# Shaping a nanobody against a pyridoxamine 5'-phosphate oxidase domain protein

Target sequence: MNYEEALPFLRKNHKGVVSTTRPDGSTHSSIVVCGIYREKPTFVSVYPKSQKIENLRRNPNCTLVSVTGDWRNYAVVEGTVLMTDYDSFDNESMRIKLREAYMSCSDTPHPNWEEYDKAMVQQKAVIVSIDPRRVYGLLR

Starting nanobody: QVQLVESGGGLVQPGGRLRLSCAASGFTSSIEFVQWYRQSPGTERELVAAIELGDGRADYGDSVKGRFTISRDNAKTTVYLEMNSLKPEDTATYYCSALSQFGAYWGRGTQVTVSS

Predicted structure:
Amino acid sequence: MNYEEALPFLRKNHKGVVSTTRPDGSTHSSIVVCGIYREKPTFVSVYPKSQKIENLRRNPNCTLVSVTGDWRNYAVVEGTVLMTDYDSFDNESMRIKLREAYMSCSDTPHPNWEEYDKAMVQQKAVIVSIDPRRVYGLLR
Amino acid sequence: QVQLVESGGGLVQPGGRLRLSCAASGFTSSIEFVQWYRQSPGTERELVAAIELGDGRADYGDSVKGRFTISRDNAKTTVYLEMNSLKPEDTATYYCSALSQFGAYWGRGTQVTVSS
């Protein structure tokens, strides 16, 4: 399976597990809401000091498993992350990007965009995109 | 939706102790992180402590390290802030905030007053 074959599934399925590497080399895993933002598998972290973000700043290698609730279909993307954050972009640019990323990871708009914007700025949320290196899974 | 209720604030002498609670109700399984913030009149909200609910990993603001402890219960429906060695500069309204992939929820706050 290549990324182009997985892309339609990754665009539609928003339930994922992301795995990152701890300083001791062990694996940390957490659930994420994911989608495709600017042609890359993407999730948003709402706390930049979370374990997954601190791990990724140290070691950008990441595995995302996107799997359906019935366990019938899954795709795995291994790659390196690119972070889009308030260190690199001003607040207005991030506001636009974060709303776009939200819509890429959800089937419905946020019920209150003004509250979302305030929360994201206050929390210094991070958009995490994966540059795919290896893709595998089972899509029926 | 998530609803947050803080409790445990009050008046205490310098050097004293308080334990704040943040009780969460509603659809709490979406919450990944709980944070405590504080705010004095005329200032911006200051991050005091944060806990990642999945693994209990905690983080603290520099002004409270070694004095405050954030923790969660086994059911992860209540988060605590244990405040030791309280100082007058800790006087503030304390707010809990719950974070999910969909945004943030806020409590109404509880007042902590440390007077000499």
């Amino acid at each position: 399976m290549n990324y182009e074959e997985a892309l339609p599934f990754l665009r539609k399925n928003h339930k994922g597990v992301v795995s990152t590497t701890r300083p001791d080399g062990s694996t940390h895993s957490s659930i994420v809401v994911c989608g495709i933002y600017r042609e890359k598998p993407t999730f948003v972290s709402v706390y930049p000091k979370s374990q997954k973000i601190e791990n990724l700043r140290r070691n950008p290698n990441c595995t995302l498993v996107s799997v359906t609730g019935d366990w019938r279909n899954y795709a795995v993307v291994e790659g390196t992350v690119l972070m889009t954050d308030y260190d690199s972009f001003d607040n207005e640019s991030m506001r636009i990007k974060l709303r776009e990323a939200y819509m890429s990871c959800s089937d419905t708009p946020h019920p209150n965009w003004e509250e979302y914007d305030k929360a994201m700025v206050q929390q210094k949320a991070v958009i995490v995109s994966i540059d795919p290196r290896r893709v595998y899974g089972l899509l029926r | 939706q998530v609803q947050l209720v803080e409790s445990g604030g009050g008046l205490v002498q310098p050097g004293g102790r308080l334990r704040l609670s943040c009780a969460a109700s509603g659809f709490t399984s979406s919450i990944e992180f709980v944070q405590w913030y504080r705010q004095s009149p005329g200032t911006e909200r200051e991050l005091v402590a944060a806990i990642e609910l999945g693994d209990g990993r905690a983080d603290y603001g520099d002004s409270v390290k070694g004095r405050f402890t954030i923790s969660r219960d086994n059911a992860k429906t209540t988060v605590y802030l244990e405040m030791n060695s309280l100082k007058p500069e800790d006087t503030a309204t304390y707010y809990c905030s719950a974070l999910s992939q969909f945004g943030a929820y806020w409590g109404r706050g509880t007042q902590v007053t440390v007077s000499s």

The target is a pyridoxamine 5'-phosphate oxidase N-terminal domain-containing protein. Its site includes a loop and helix running from Val46 to Glu54, a patch around Val33, Tyr102 and His110, and a helical face bearing Ala119, Gln122 and Gln123.

All structures and binding outcomes here come from computation, not experiment. Numbering is sequential along each chain and follows no antibody scheme. Each round mutates the working design, the best so far.

## Round 1

What does F33D/F102Y do to the starting nanobody?

Result: Predicted binding is reduced. Binder Phe33 originally rests against target Val46, Tyr47 and Ser50, and binder Phe102 against target Val33 and Tyr102. Added polarity may disturb either patch, but the variant cannot be placed reliably.

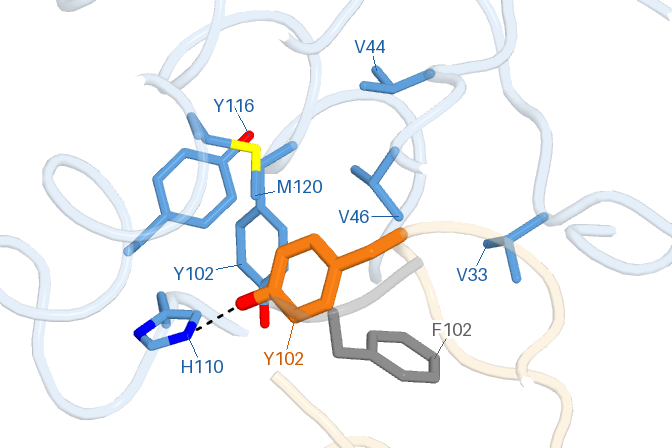
F102Y near target Val33, Tyr102 and His110, with the old side chain gray, the new one orange and target residues blue. Here and below, any dashes link polar atoms that lie close in one sampled model; the discussion ignores those that don't recur across predictions.

## Round 2

How does F33D/D59F fare?

Result: The predicted loss is large, and no dependable binding geometry emerges. Besides giving up the ring at binder position 33, the pair removes Asp59, which hydrogen-bonds to target Tyr47 and forms a salt bridge with target Lys49.

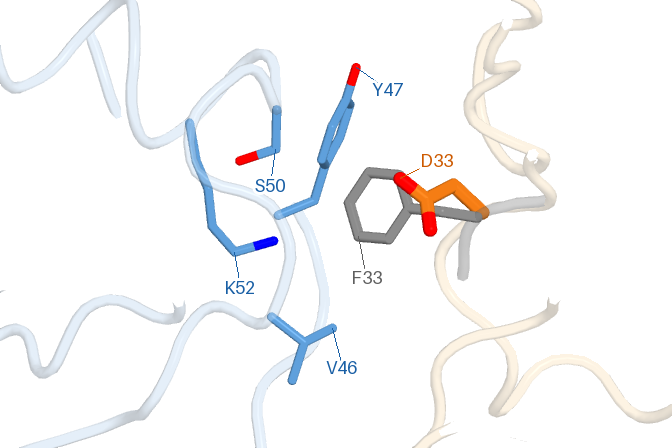
F33D, overlaid on the earlier design's pose, beside target Val46, Tyr47 and Ser50.

## Round 3

What follows from S100Y in CDR3?

Result: Predicted binding is improved, and S100Y enters the working design. The serine only grazes target Val46, and the tyrosine only grazes target Val46 and His110. Binder Phe33 also loses its packing against target Val46, so the contacts do not explain the gain.

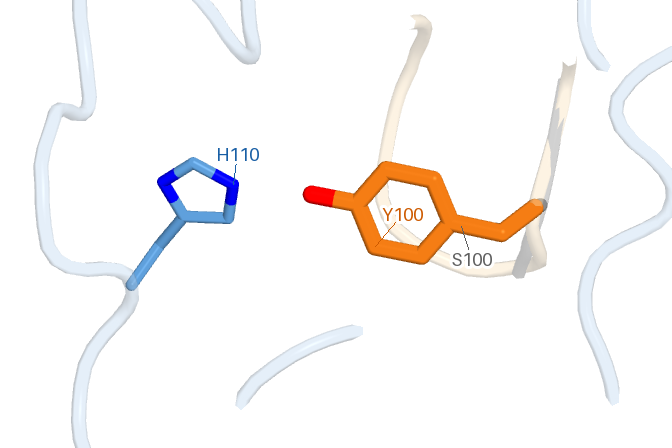
S100Y beside target His110.

## Round 4

How does A104L in CDR3 compare with the working design?

Result: It comes out behind in the prediction. Leucine reaches target Ala119, whereas alanine has no lasting contact. Some packing appears elsewhere, but binder Leu99 loses target Gln123 and binder Gln101 loses target Val33, which may outweigh the additions.

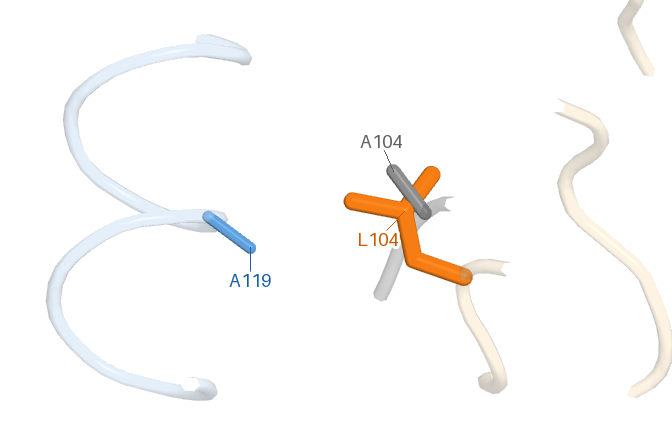
A104L beside target Ala119.

## Round 5

What happens with F33S/E52N?

Result: This is expected to be a much weaker binder, with no trustworthy pose. In the working design, Phe33 lies against target Tyr47 and Ser50, and binder Glu52 hydrogen-bonds to the backbone of target Gln51. The shorter replacements may not reach these partners.

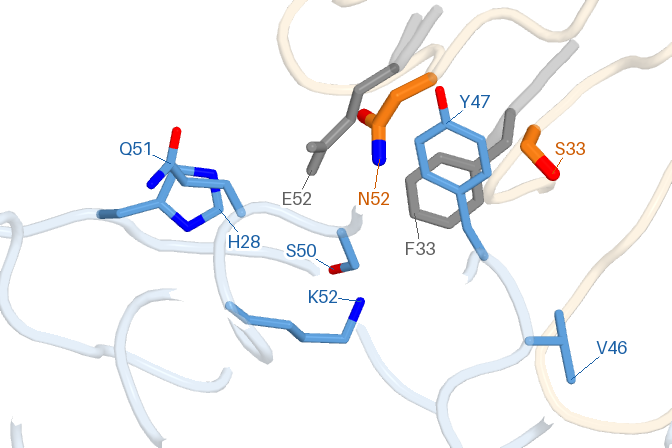
F33S/E52N near target Tyr47, Ser50 and Gln51.

## Round 6

What is the effect of E52L/F102L?

Result: Predicted binding is sharply reduced, and the binder's placement is uncertain. Leucine cannot reproduce the hydrogen bond from binder Glu52 to target Gln51, nor the aromatic face that binder Phe102 offers target Val33 and Tyr102. Either mutation could contribute.

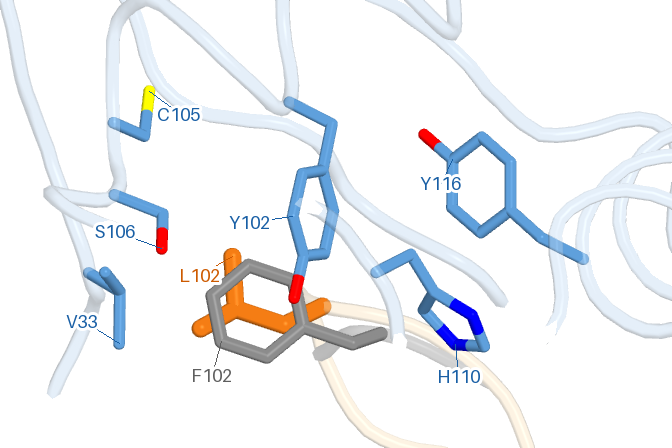
F102L among target Val33, Tyr102 and His110.

## Round 7

What does F102L do alone?

Result: The modelled interface deteriorates. Leucine still meets target Val33 and Tyr102, but the backbone hydrogen bond to target His110 disappears, as do bonds from binder Glu52 and Arg57 to target Gln51. The ring may help seat the binder. The larger loss in round 6 suggests that E52L adds damage there.

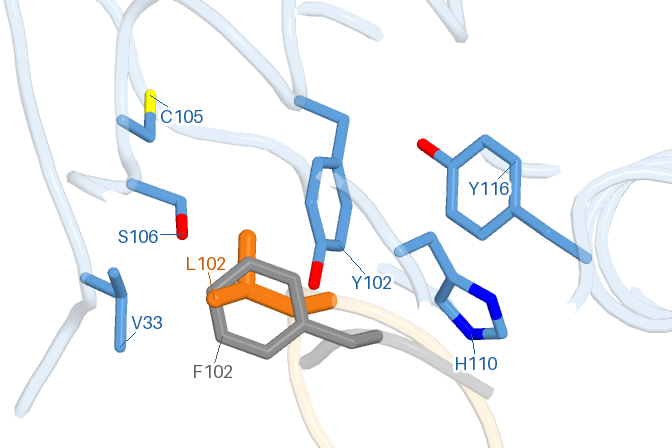
F102L with target Val33, Tyr102, Ser106 and His110.

## Round 8

Where does F33V/A104L land?

Result: It comes out ahead in the prediction, and both mutations are kept. Binder Val33 retains target Tyr47 but releases Ser50, and binder Glu52 now packs against both. Binder Leu104 meets target Ala119 and Gln123, and binder Tyr37 gains a hydrogen bond to target Gln122. Since A104L alone is a predicted loss, the smaller valine may let the interface settle around the leucine.

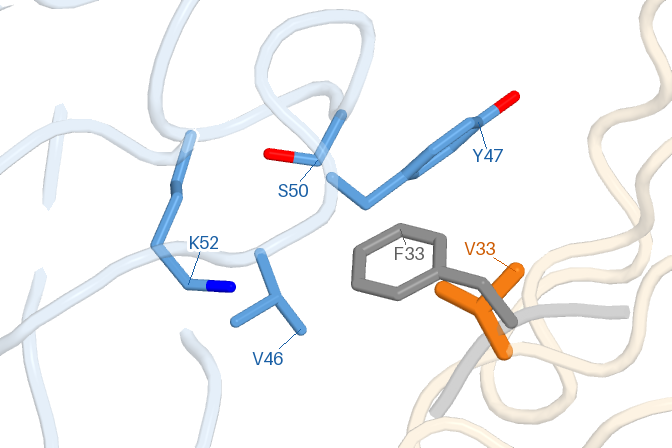
F33V near target Val46, Tyr47 and Ser50.

## Round 9

How does R57I in CDR2 affect the design?

Result: A weaker binder is expected. Arginine hydrogen-bonds to the backbone of target Lys49 and pairs with the charge of target Glu54. Isoleucine offers only packing against target Gln51, apparently too little compensation here.

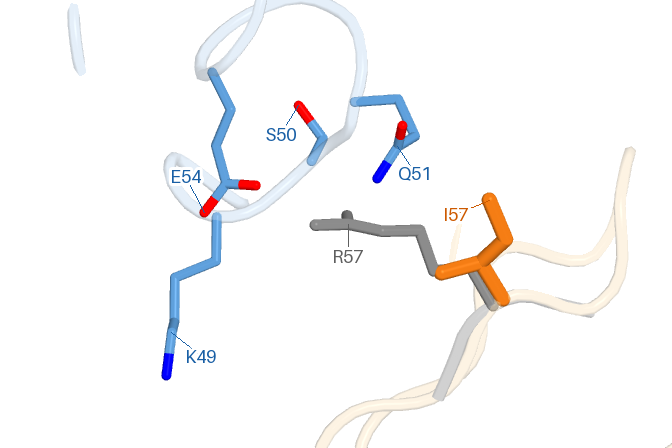
R57I beside target Lys49, Gln51 and Glu54.

## Round 10

What comes of D59G in CDR2?

Result: Predicted binding is greatly reduced. The aspartate's salt bridge to target Lys49 vanishes, and glycine merely brushes target Tyr47. Binder Tyr37 and Leu99 also lose contacts, suggesting that the charge pair steadies the wider interface.

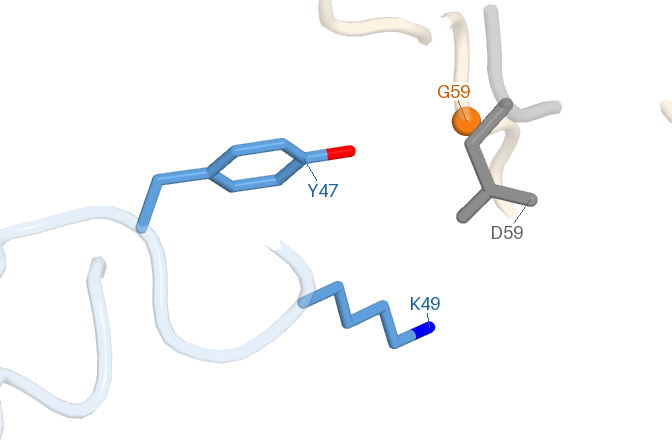
D59G beside target Tyr47 and Lys49.

## Round 11

How does the design respond to R57I/L99F?

Result: The modelled interface deteriorates severely. Binder position 57 loses its bonds to target Lys49 and Glu54, while position 99 keeps target Val46 but trades Tyr47 for Met120. The binder shifts on the target, perhaps to accommodate the ring, and fares worse than with R57I alone.

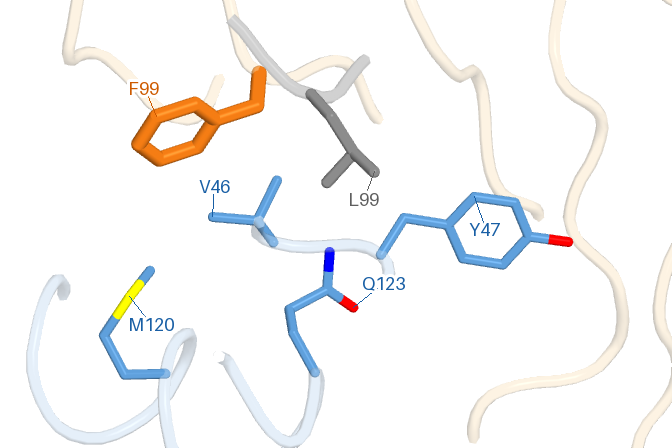
L99F among target Val46, Tyr47, Met120 and Gln123.

## Round 12

What does Q35Y in CDR1 bring?

Result: It brings a large predicted loss. Glutamine's hydrogen bond to target Gln123 gives way to tyrosine packing against target Tyr47, a partner that binder Leu99 loses. The ring seems to displace a neighbour while sacrificing a polar link.

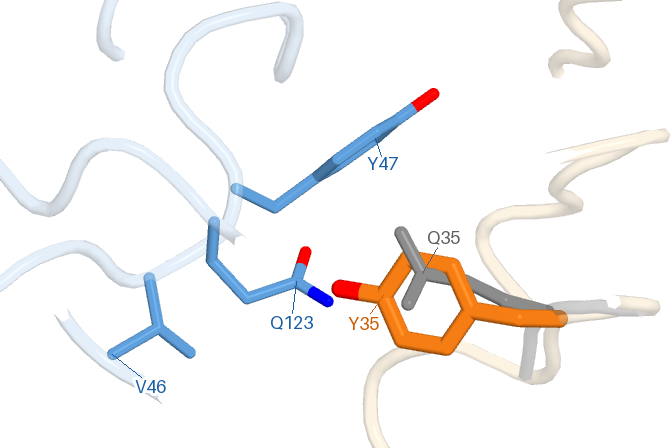
Q35Y near target Val46, Tyr47 and Gln123.

## Round 13

How does E32N/L99Y turn out?

Result: The variant is expected to bind far more weakly, and no convincing complex forms. Neutral asparagine cannot keep the salt bridge from binder Glu32 to target Lys52. Tyrosine may also crowd target Val46 and Tyr47, where binder Leu99 sits, but the effects cannot be separated.

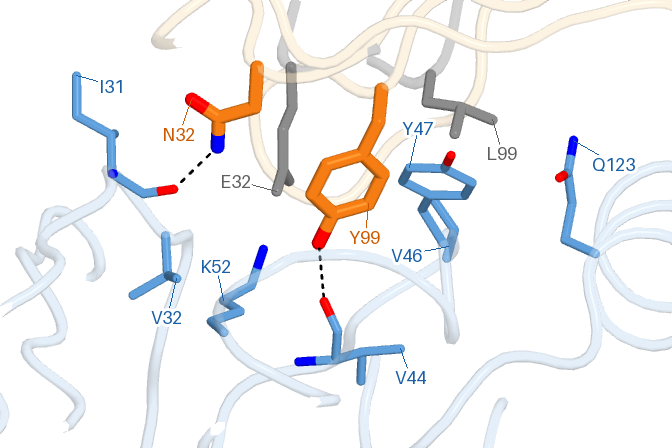
E32N/L99Y near target Val46, Tyr47 and Lys52.

## Round 14

What happens with Y100D/G103N in CDR3?

Result: The modelled interface improves, and the pair joins the working design. Neither old residue touches the target consistently. Binder Asn103 now hydrogen-bonds to target His110, while binder Asp100 skims target Val46. Elsewhere, binder Gln101 gains target Val32 and binder Tyr37 loses its bond to target Gln122. The new hydrogen bond is a plausible cause, though neither mutation is tested alone.

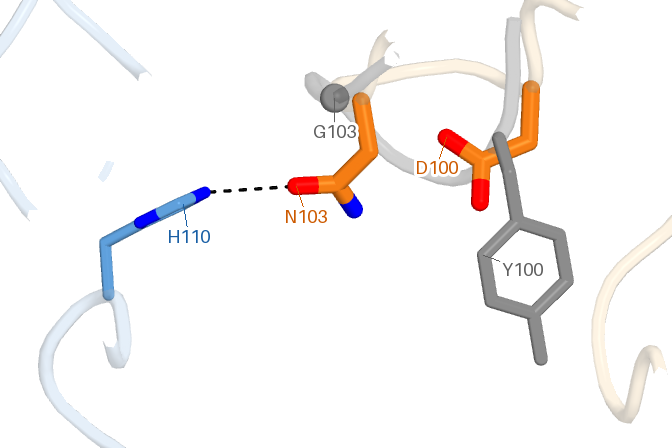
Y100D/G103N beside target His110.

## Round 15

What is the effect of L99G in CDR3?

Result: It gives a predicted gain and is carried forward. Leucine's packing against target Val46, Tyr47 and Gln123 shrinks to a faint touch on Val46. However, binder Glu32 gains hydrogen bonds to target Ser45 and the Val46 backbone. Removing bulk may let CDR1 settle closer.

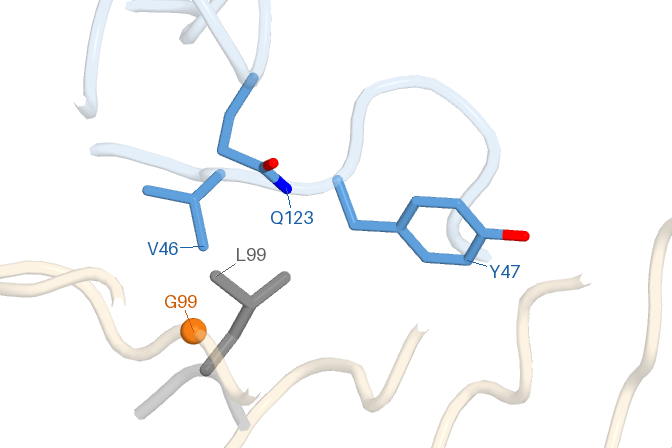
L99G near target Val46, Tyr47 and Gln123.

## Round 16

How does V33S/L104Q compare?

Result: It falls far behind in the prediction. Serine keeps valine's contact with target Tyr47, but glutamine retains only Gln123 from leucine's patch of target Ala119, Gln122 and Gln123. Binder Gln35 loses its hydrogen bond to target Gln123, and binder Tyr37 loses its since-restored bond to target Gln122. A looser hold on this helix may be responsible, through either mutation.

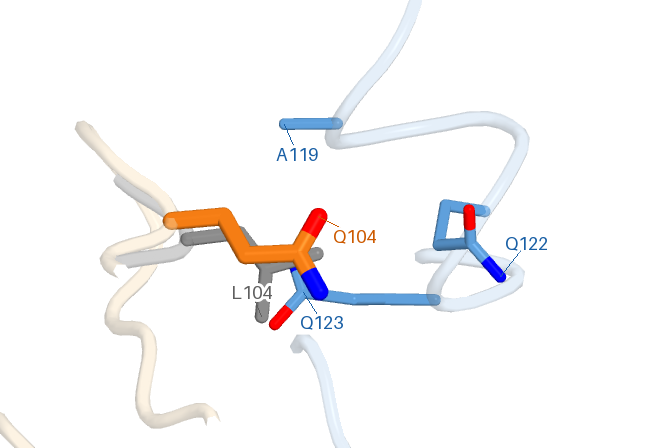
L104Q against target Ala119, Gln122 and Gln123.

## Round 17

What does R57I do in the current working design?

Result: Predicted binding is essentially unchanged, and arginine stays. Isoleucine gives up polar links to target Lys49, Gln51 and Glu54 but still packs against Gln51, as binder Glu52 now does too. The mutations kept since round 9 may make the arginine less necessary.

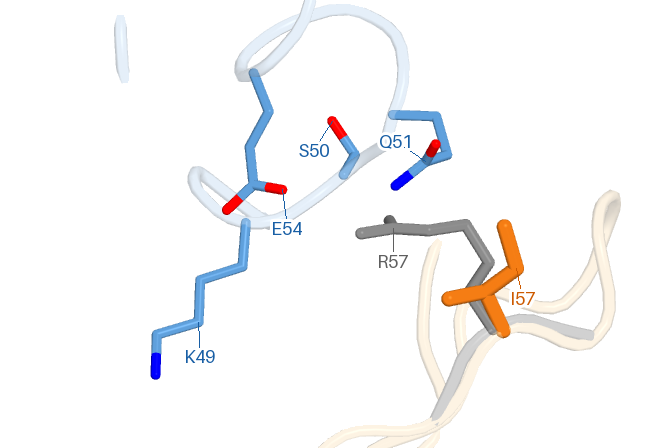
R57I with target Lys49, Gln51 and Glu54.

## Round 18

What follows from L104R?

Result: Predicted binding is reduced. Like leucine, arginine lies against target Ala119 and Gln123, and it adds a hydrogen bond to target Gln122. Yet binder Gln35 and Tyr37 lose their bonds to target Gln123 and Gln122, respectively, so the long, charged side chain may disrupt an existing network.

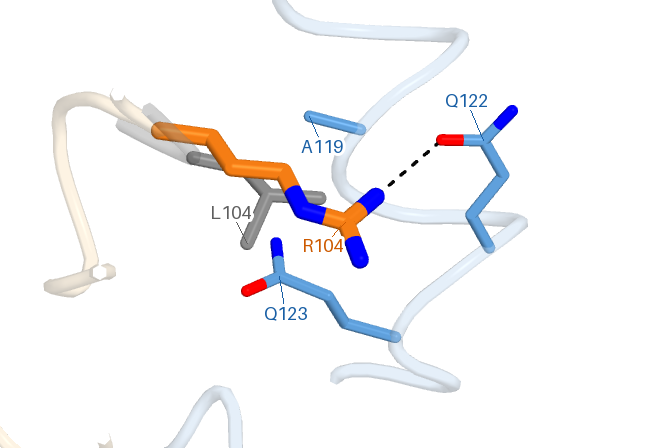
L104R against target Ala119, Gln122 and Gln123.

## What this target wants

The best design carries F33V/L99G/S100D/G103N/A104L relative to the start. Its predicted binding is greatly improved, and its interface is modelled with confidence.

Final sequence: QVQLVESGGGLVQPGGRLRLSCAASGFTSSIEVVQWYRQSPGTERELVAAIELGDGRADYGDSVKGRFTISRDNAKTTVYLEMNSLKPEDTATYYCSAGDQFNLYWGRGTQVTVSS

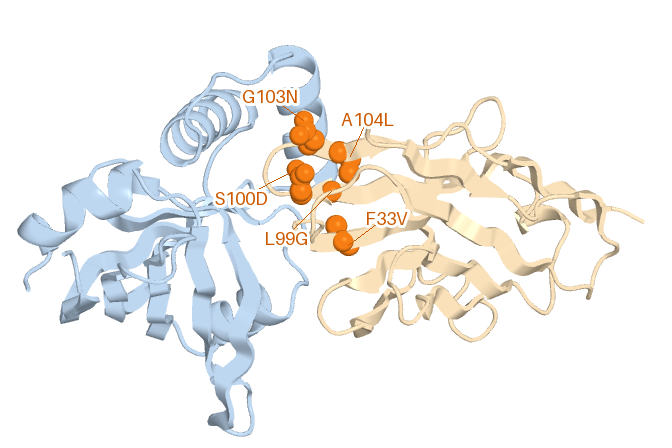
The whole final complex, with the target pale blue, the binder pale orange and side chains that differ from the start as orange spheres.

Along the target's Ser45 to Glu54 stretch, the predictions favor acidic binder residues. The clearest case is Asp59 opposite target Lys49. Paired mutations also support binder Glu32 near target Lys52 and binder Glu52 at the backbone of target Gln51. Binder Arg57 complements target Glu54, though its value depends on the surrounding sequence.

At the target's Val33, Tyr102 and His110 patch, they favor aromatic Phe102 on the binder, with polar Asn103 a plausible helper. Against the target helix bearing Gln122 and Gln123, they favor hydrogen bonds from binder Gln35 and Tyr37. Nonpolar Leu104 suits that helix when the binder also has compact Val33 against target Tyr47.

Glycine is preferred to leucine at binder position 99. The predictions argue against tyrosine at 35, arginine at 104 and removing Asp59. Variants with aromatic rings at 99 or small polar residues at 33 also fare poorly, although those mutations are only tested alongside others.